Biochemist: The target is an FHA domain-containing protein from a Halobacteriovoraceae bacterium: MLSTSETYQFTVGSSSGCDVKIDDHSISRVHVKIYFSEESVLIEDLNSSKGTFVLHNGEFKRIKSAKIKPETQIRLGHSFGPIEVKKLIDDFILLREKDKKDIAKRVKNIGLRRCSECGTVLSKAKIHCDCCGAILDESA

The starting design is an 83-residue minibinder: QSYSFREKIEYLLRKVIHPPPNDREFIEIIMKEIFELMQKENKSSIRNIKSYKEQIEKLSDEEAIDYLLALLAYLEEDIEKNQ

In silico complex, binder last:
Amino acid sequence: MLSTSETYQFTVGSSSGCDVKIDDHSISRVHVKIYFSEESVLIEDLNSSKGTFVLHNGEFKRIKSAKIKPETQIRLGHSFGPIEVKKLIDDFILLREKDKKDIAKRVKNIGLRRCSECGTVLSKAKIHCDCCGAILDESA
Amino acid sequence: QSYSFREKIEYLLRKVIHPPPNDREFIEIIMKEIFELMQKENKSSIRNIKSYKEQIEKLSDEEAIDYLLALLAYLEEDIEKNQ
Repeated sequence: MLSTSETYQFTVGSSSGCDVKIDDHSISRVHVKIYFSEESVLIEDLNSSKGTFVLHNGEFKRIKSAKIKPETQIRLGHSFGPIEVKKLIDDFILLREKDKKDIAKRVKNIGLRRCSECGTVLSKAKIHCDCCGAILDESA
Repeated sequence: QSYSFREKIEYLLRKVIHPPPNDREFIEIIMKEIFELMQKENKSSIRNIKSYKEQIEKLSDEEAIDYLLALLAYLEEDIEKNQ
């Protein structure tokens, strides 16, 4: 799960290259970056064409960068939101957990290993390290 | 500092598991970032990095992606061991 002492970051936009993808025509390809920890959220507009807005004192204010709380309502562009920024964070966490499982499966099935002495990546079939010459164990 | 390094590894892992359609340029960018991390953290010798680069250059795009996944996963494993 998430560490209490670590800060995480992710991107939100209409591009499939973003960590959280939103299909909305007022959202830029890479619209915002969100940094979060258990205690705080920092949202940064990435030069979006339609802007990023946070609810403050009953009004949505356009921001370039803002320190906010997870329950703070935001709007991206003119048509996405209002939503709590926590919703985007939860979406990212869910996607991150799925990706961790997928990565573990793929790495397990790749035919590579590490030298126990120097850490060099080698074919699983090798019994000697190409880098340091160490004899490699058969253990999995 | 360690947050930035761990976070960068996790970011790269998520990018590599979802590669874009034009993979070779992406592979080169990710490879450069991985090797920078390895050198900065003293996780691999220059000789090893040259060997990794040569191997990845010979691989198909799919095989190169798998190789990069393995490198990143092993780097993540090293971070967890050293906590």

How does it sit?

Structural biologist: Binder helix 1 lies along the target helix bearing R96, D99 and I103. Helix 4 runs from target R106 to a strand region around R114 and V121, and helix 3 meets target T120 and C131. All structures and changes in binding here are computed, not measured.

Biochemist: The first trial is D66W+L69V, in helix 4. What do those residues touch?

Structural biologist: D66 forms a salt bridge with target R106 and contacts I110, while L69 rests against R106. The mutant is a far poorer predicted binder, with no reliable placement on the target. Losing the charge pair or the leucine's reach could be responsible.

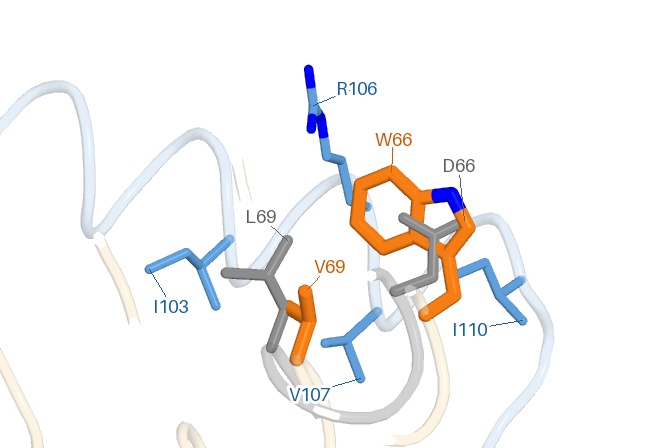
D66W+L69V near target I103, R106, V107 and I110, with old side chains gray, new ones orange and target residues blue. Each close-up shows one of several predicted models, with close polar atoms joined by dashes; only those that persist from model to model count as bonds in the text.

Biochemist: What about E10Q+D66E+Y74F+D78V?

Structural biologist: E10, D66 and D78 pair with target R96, R106 and R114 respectively, and Y74 hydrogen-bonds to the target's L112 backbone. The combination is predicted to be deleterious. E66 keeps its salt bridge, but Q10 and V78 cannot, and F74 packs without hydrogen bonding. Those lost polar contacts are plausible causes, though none is isolated.

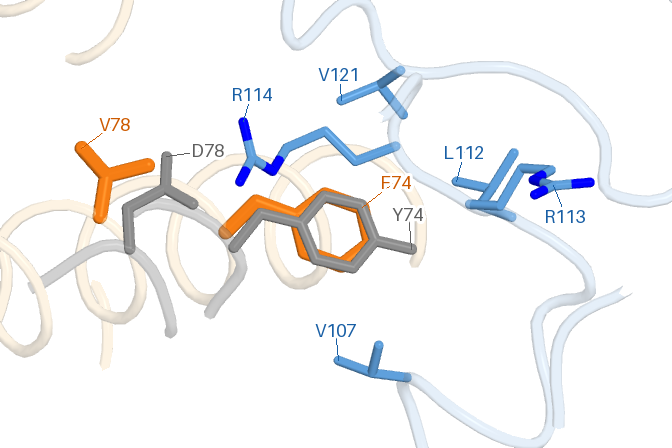
Y74F+D78V beside target L112, R114 and V121.

Biochemist: And E7R+Y52F+D66I+A73V?

Structural biologist: E7 hydrogen-bonds to target Q9, Y52 to the V121 backbone, D66 pairs with R106, and A73 touches V107. This is expected to be a much weaker binder, and its pose is uncertain. The acid at binder position 66 is gone again, but any of the mutations could contribute.

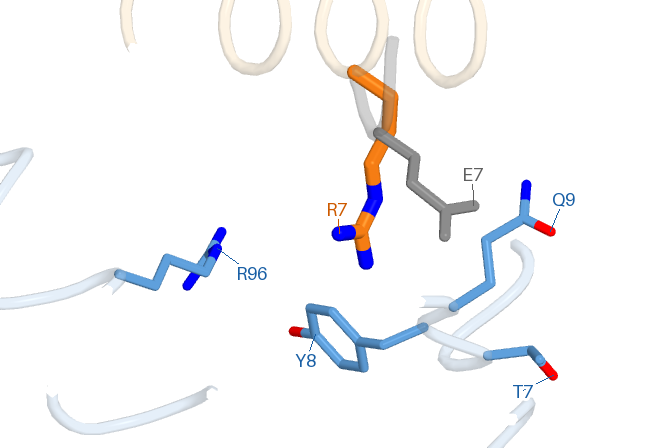
E7R near target T7, Y8, Q9 and R96.

Biochemist: What does I17→Y do in helix 1?

Structural biologist: I17 nestles among target D99, D102, I103 and R106. Tyrosine makes a poorer predicted binder. It gains a hydrogen bond to D102 but leaves R106, suggesting that the compact isoleucine fits better than a large ring.

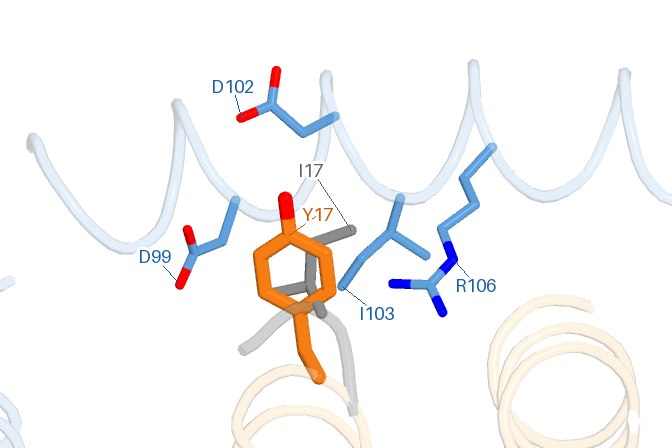
I17→Y among target D99, D102, I103 and R106.

Biochemist: What about L69→E, beside the target's R106?

Structural biologist: The leucine lies against that arginine. Glutamate is predicted to be strongly deleterious, leaving no trustworthy pose. Arginine has a hydrocarbon stem as well as a charged tip, and this position probably needs to cover the stem.

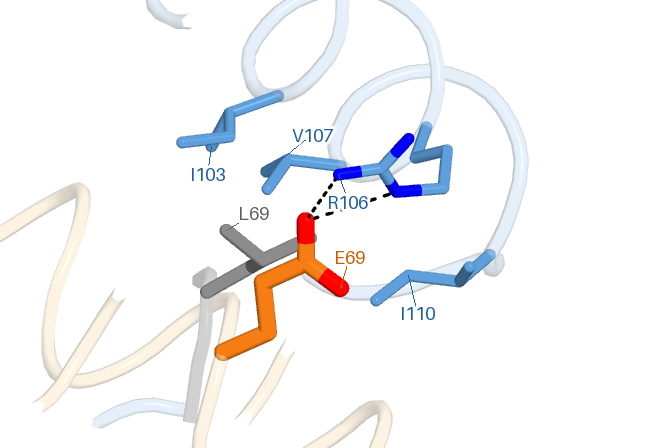
L69→E near target I103, R106, V107 and I110.

Biochemist: And shortening an acid, with E10→D?

Structural biologist: E10 makes the salt bridge to target R96. The mutation is predicted to be neutral, so the parent stays. Aspartate keeps the bridge, suggesting that charge matters more than length here.

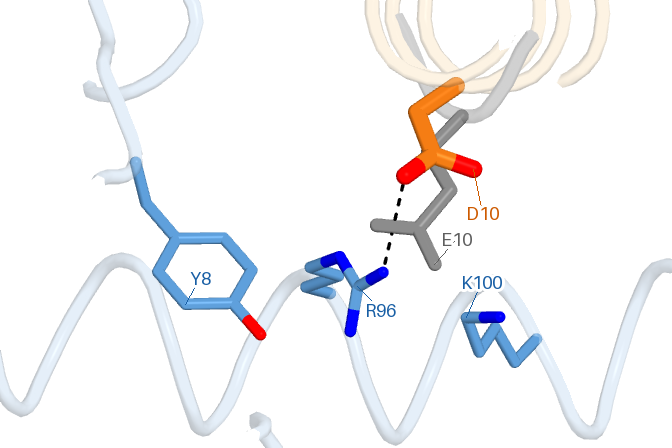
E10→D near target Y8, R96 and K100.

Biochemist: What happens with K15→F?

Structural biologist: K15, in helix 1, only grazes target G17. The mutant is expected to be a far weaker binder, without a dependable pose. So marginal a contact does not explain that result.

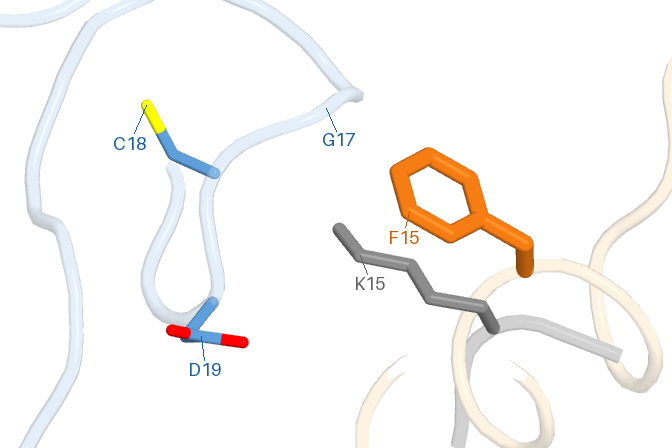
K15→F near target G17, C18 and D19.

Biochemist: How about K15A+Y52E?

Structural biologist: Alongside K15's faint contact, Y52 in helix 3 lies against target T120 and V121. Together the mutations give a poorer predicted binder. A15 makes no lasting contact, and E52 pairs with target R114 while binder D78 loses that partner. The new bridge may merely replace an existing one, at the expense of packing.

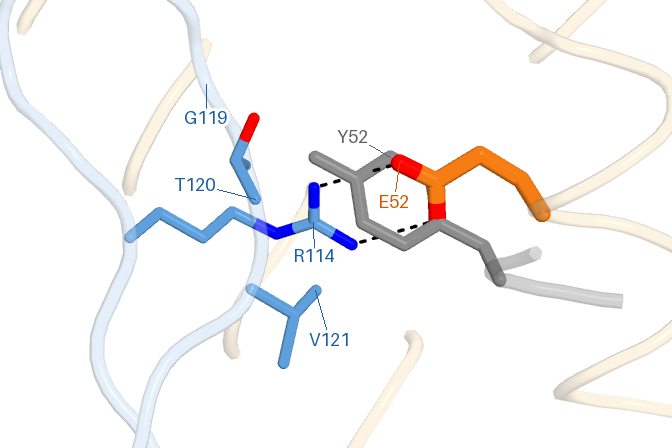
Y52→E near target R114, T120 and V121.

Biochemist: And Y3F+K15S?

Structural biologist: Y3, in the binder's opening loop, brushes target T7, much as K15 brushes G17. The pair is predicted to be deleterious. Neither replacement holds a target contact, and binder Y67 leaves target V121. Every K15 replacement has accompanied a predicted loss, so the lysine may matter more than its contacts imply.

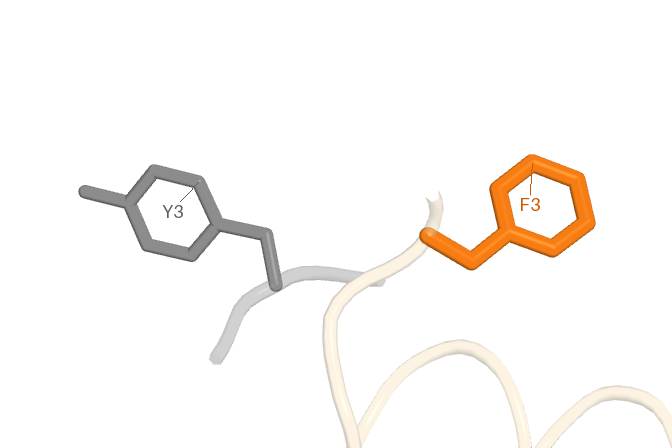
Y3→F with the old binder laid onto the new pose and no target residue close enough to draw.

Biochemist: What about E7Y+L13Q, both in helix 1?

Structural biologist: E7 hydrogen-bonds to target Q9, and L13 touches I103. Predicted binding is essentially unchanged, and the parent stays. Y7 still contacts Q9, without the hydrogen bond, and Q13 still reaches I103. Both positions may be tolerant, although opposing effects could cancel.

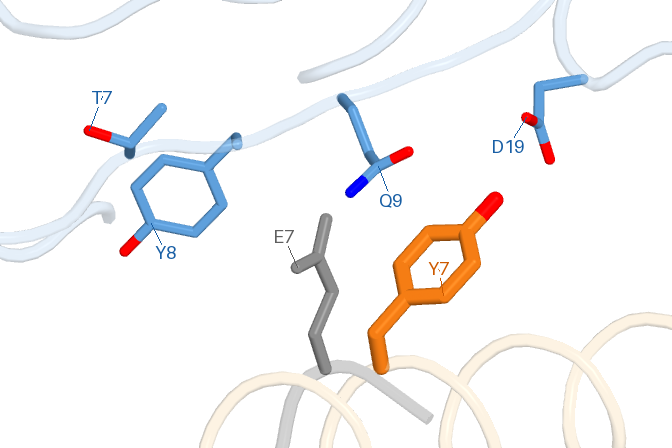
E7→Y near target T7, Y8, Q9 and D19.

Biochemist: What does I17→E do?

Structural biologist: It replaces the isoleucine between target I103, R106 and the two aspartates. The result is a far poorer predicted binder. E17 only skims I103 and R106, probably because target D99 and D102 repel it and it offers less nonpolar surface.

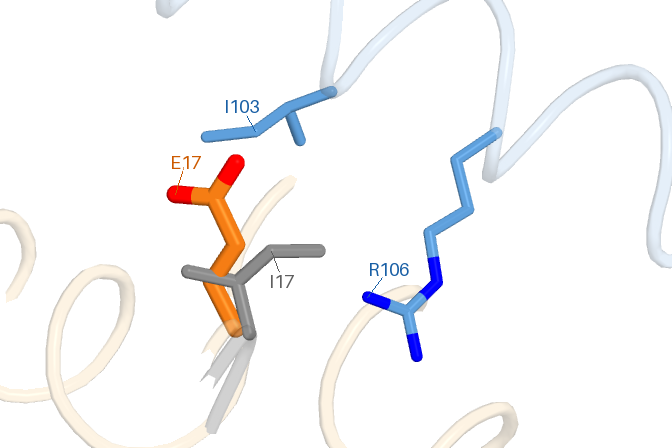
I17→E near target I103 and R106, with the old binder laid onto the new pose.

Biochemist: And E7→Q alone?

Structural biologist: That changes the acid bonded to target Q9 into an amide. It is expected to be a stronger binder and becomes the parent. Q7 hydrogen-bonds to the target's T7 backbone instead. An amide can donate hydrogen bonds, and losing the charge may also help near target E6.

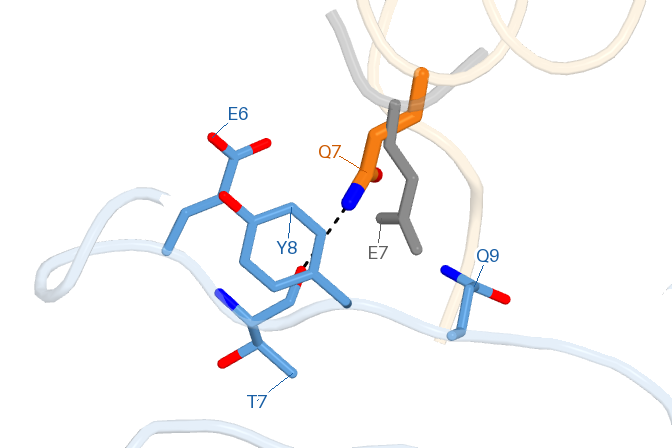
E7→Q beside target E6, T7, Y8 and Q9.

Biochemist: On that parent, what about E10Y+I17N?

Structural biologist: E10 pairs with target R96, and I17 contacts D102 and I103. The mutant is expected to be a weaker binder. Y10 touches target F92 and R96 and hydrogen-bonds to D99, while N17 bonds to R106. But the salt bridge disappears and binder H18 loses target D99, so the new bonds apparently fail to compensate.

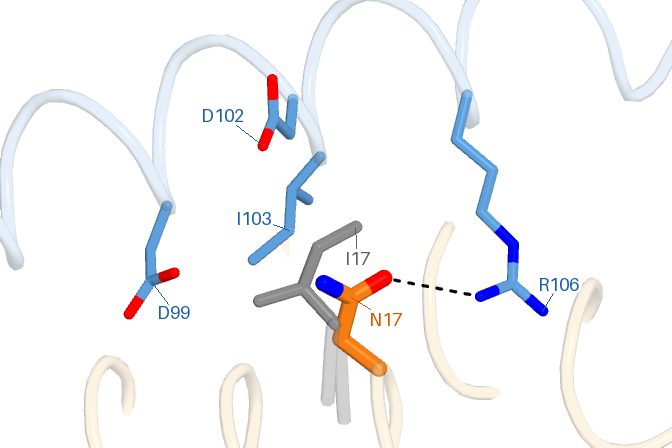
I17→N among target D99, D102, I103 and R106.

Biochemist: How does N42M+S51H fare?

Structural biologist: Neither N42, in a loop, nor S51, in helix 3, has a consistent target contact. The pair is predicted to be beneficial and is carried forward. H51 reaches target T120, D130 and C131, while M42 still makes no steady contact. The histidine's added surface is the likelier cause, though it is not tested alone.

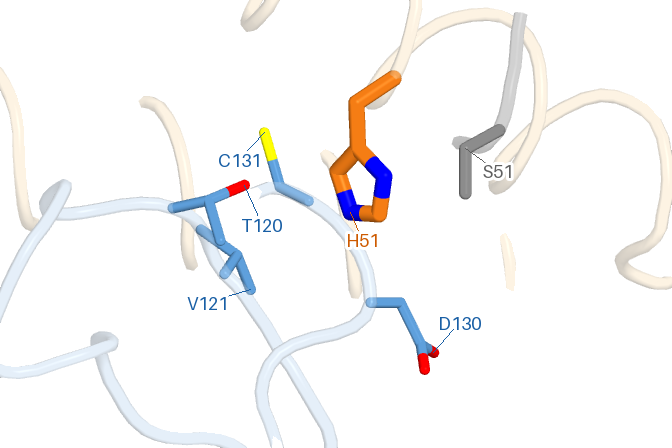
S51→H near target T120, V121, D130 and C131.

Biochemist: What about Y74→E, in helix 4?

Structural biologist: Y74 spreads across target R113, R114 and V121 and hydrogen-bonds to the L112 backbone. Glutamate yields a poorer predicted binder. It retains only contact with R114, suggesting that nearby positive charge cannot make up for the ring and its hydroxyl.

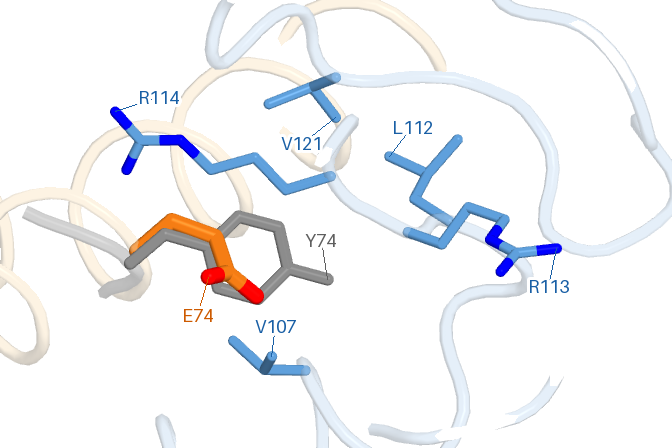
Y74→E near target L112, R113, R114 and V121.

Biochemist: And E10Q+I17L+I65V+D78E?

Structural biologist: E10 and D78 pair with target R96 and R114, I17 contacts D99 and I103, and I65 in helix 4 grazes R106. These conservative mutations are predicted to be strongly deleterious together. Q10 keeps a hydrogen bond to R96 but no charge pair, while L17, V65 and E78 make much the same contacts as before. The lost bridge and the altered shape at position 17 are suspects, but the size of the drop is unexplained.

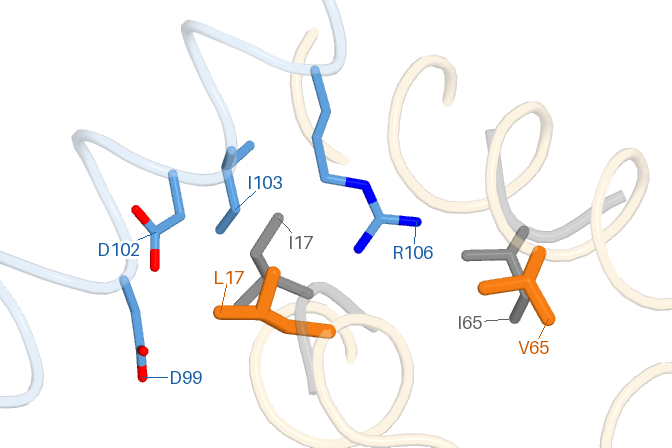
I17L+I65V near target D99, D102, I103 and R106.

Biochemist: What does R47→N do?

Structural biologist: R47, in helix 3, has just a glancing contact with target C132. The mutation is predicted to be neutral and is not kept. N47 has no persistent contact, and there was probably little to lose.

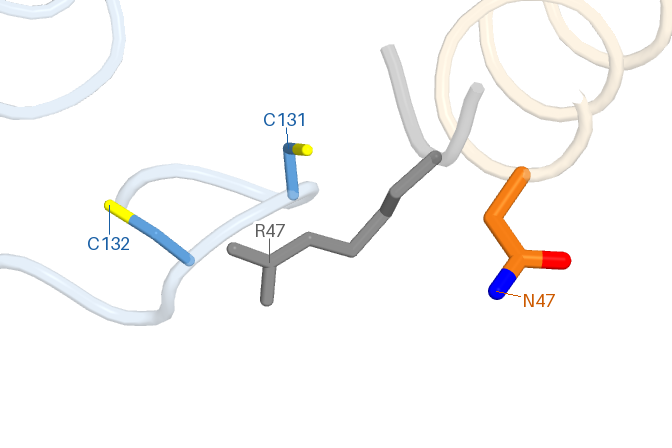
R47→N near target C131 and C132.

Biochemist: And Y3M+I34T+Y52Q+A73S?

Structural biologist: In this parent, Y3 contacts target Q9, Y52 contacts T120 and A73 contacts V107; I34, in helix 2, has no steady partner. The combination is a better predicted binder and becomes the parent. M3 only brushes Q9, T34 stays out of contact, and Q52 and S73 keep their partners. Binder R47 and N48 gain hydrogen bonds to the target's C131 backbone and T120, respectively. Helix 3 may settle better, but no single mutation can take the credit.

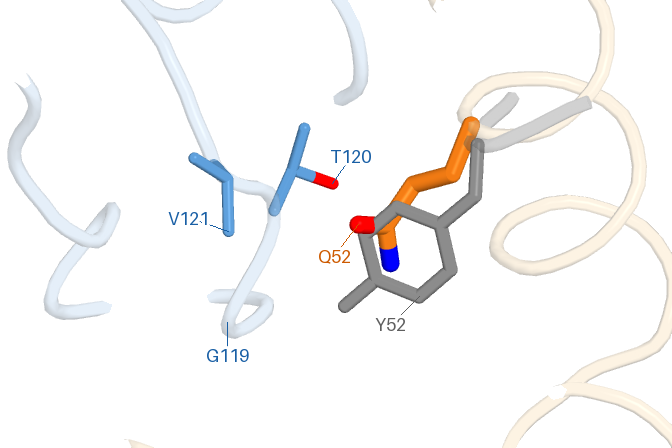
Y52→Q near target G119, T120 and V121.

Biochemist: Which design comes out best overall?

Structural biologist: That last one, carrying Y3M+E7Q+I34T+N42M+S51H+Y52Q+A73S. It is expected to be a far stronger binder than the start, and its interface is confidently modelled: QSMSFRQKIEYLLRKVIHPPPNDREFIEIIMKETFELMQKEMKSSIRNIKHQKEQIEKLSDEEAIDYLLALLSYLEEDIEKNQ

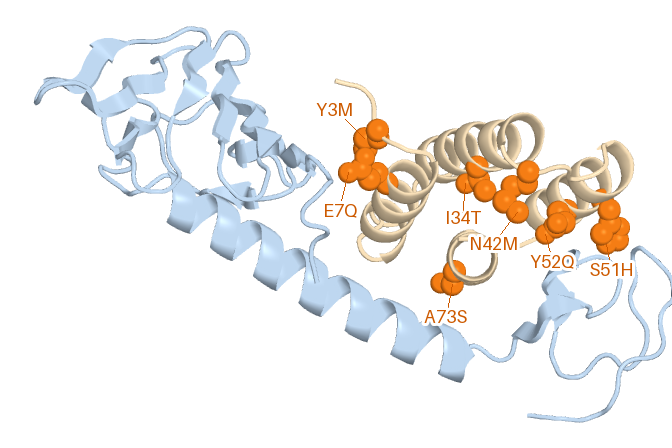
The final complex, with the target pale blue, the binder pale orange and side chains that differ from the start as orange spheres.

Biochemist: So what does this target want from a binder?

Structural biologist: The predictions favor acids at binder positions 10, 66 and 78, facing target R96, R106 and R114, although the evidence for removing them comes only from combined mutations. They favor nonpolar packing from I17 against target I103, L69 against R106, and the Y74 ring across R114 and V121. At the edges, they favor glutamine at binder position 7 and, less certainly, histidine at 51, with helix 3 hydrogen-bonding around target T120 and C131.

They argue against glutamate at binder positions 17, 69 and 74, even with target arginines nearby, and against tyrosine at 17. They also favor keeping the binder's K15, however little it seems to touch.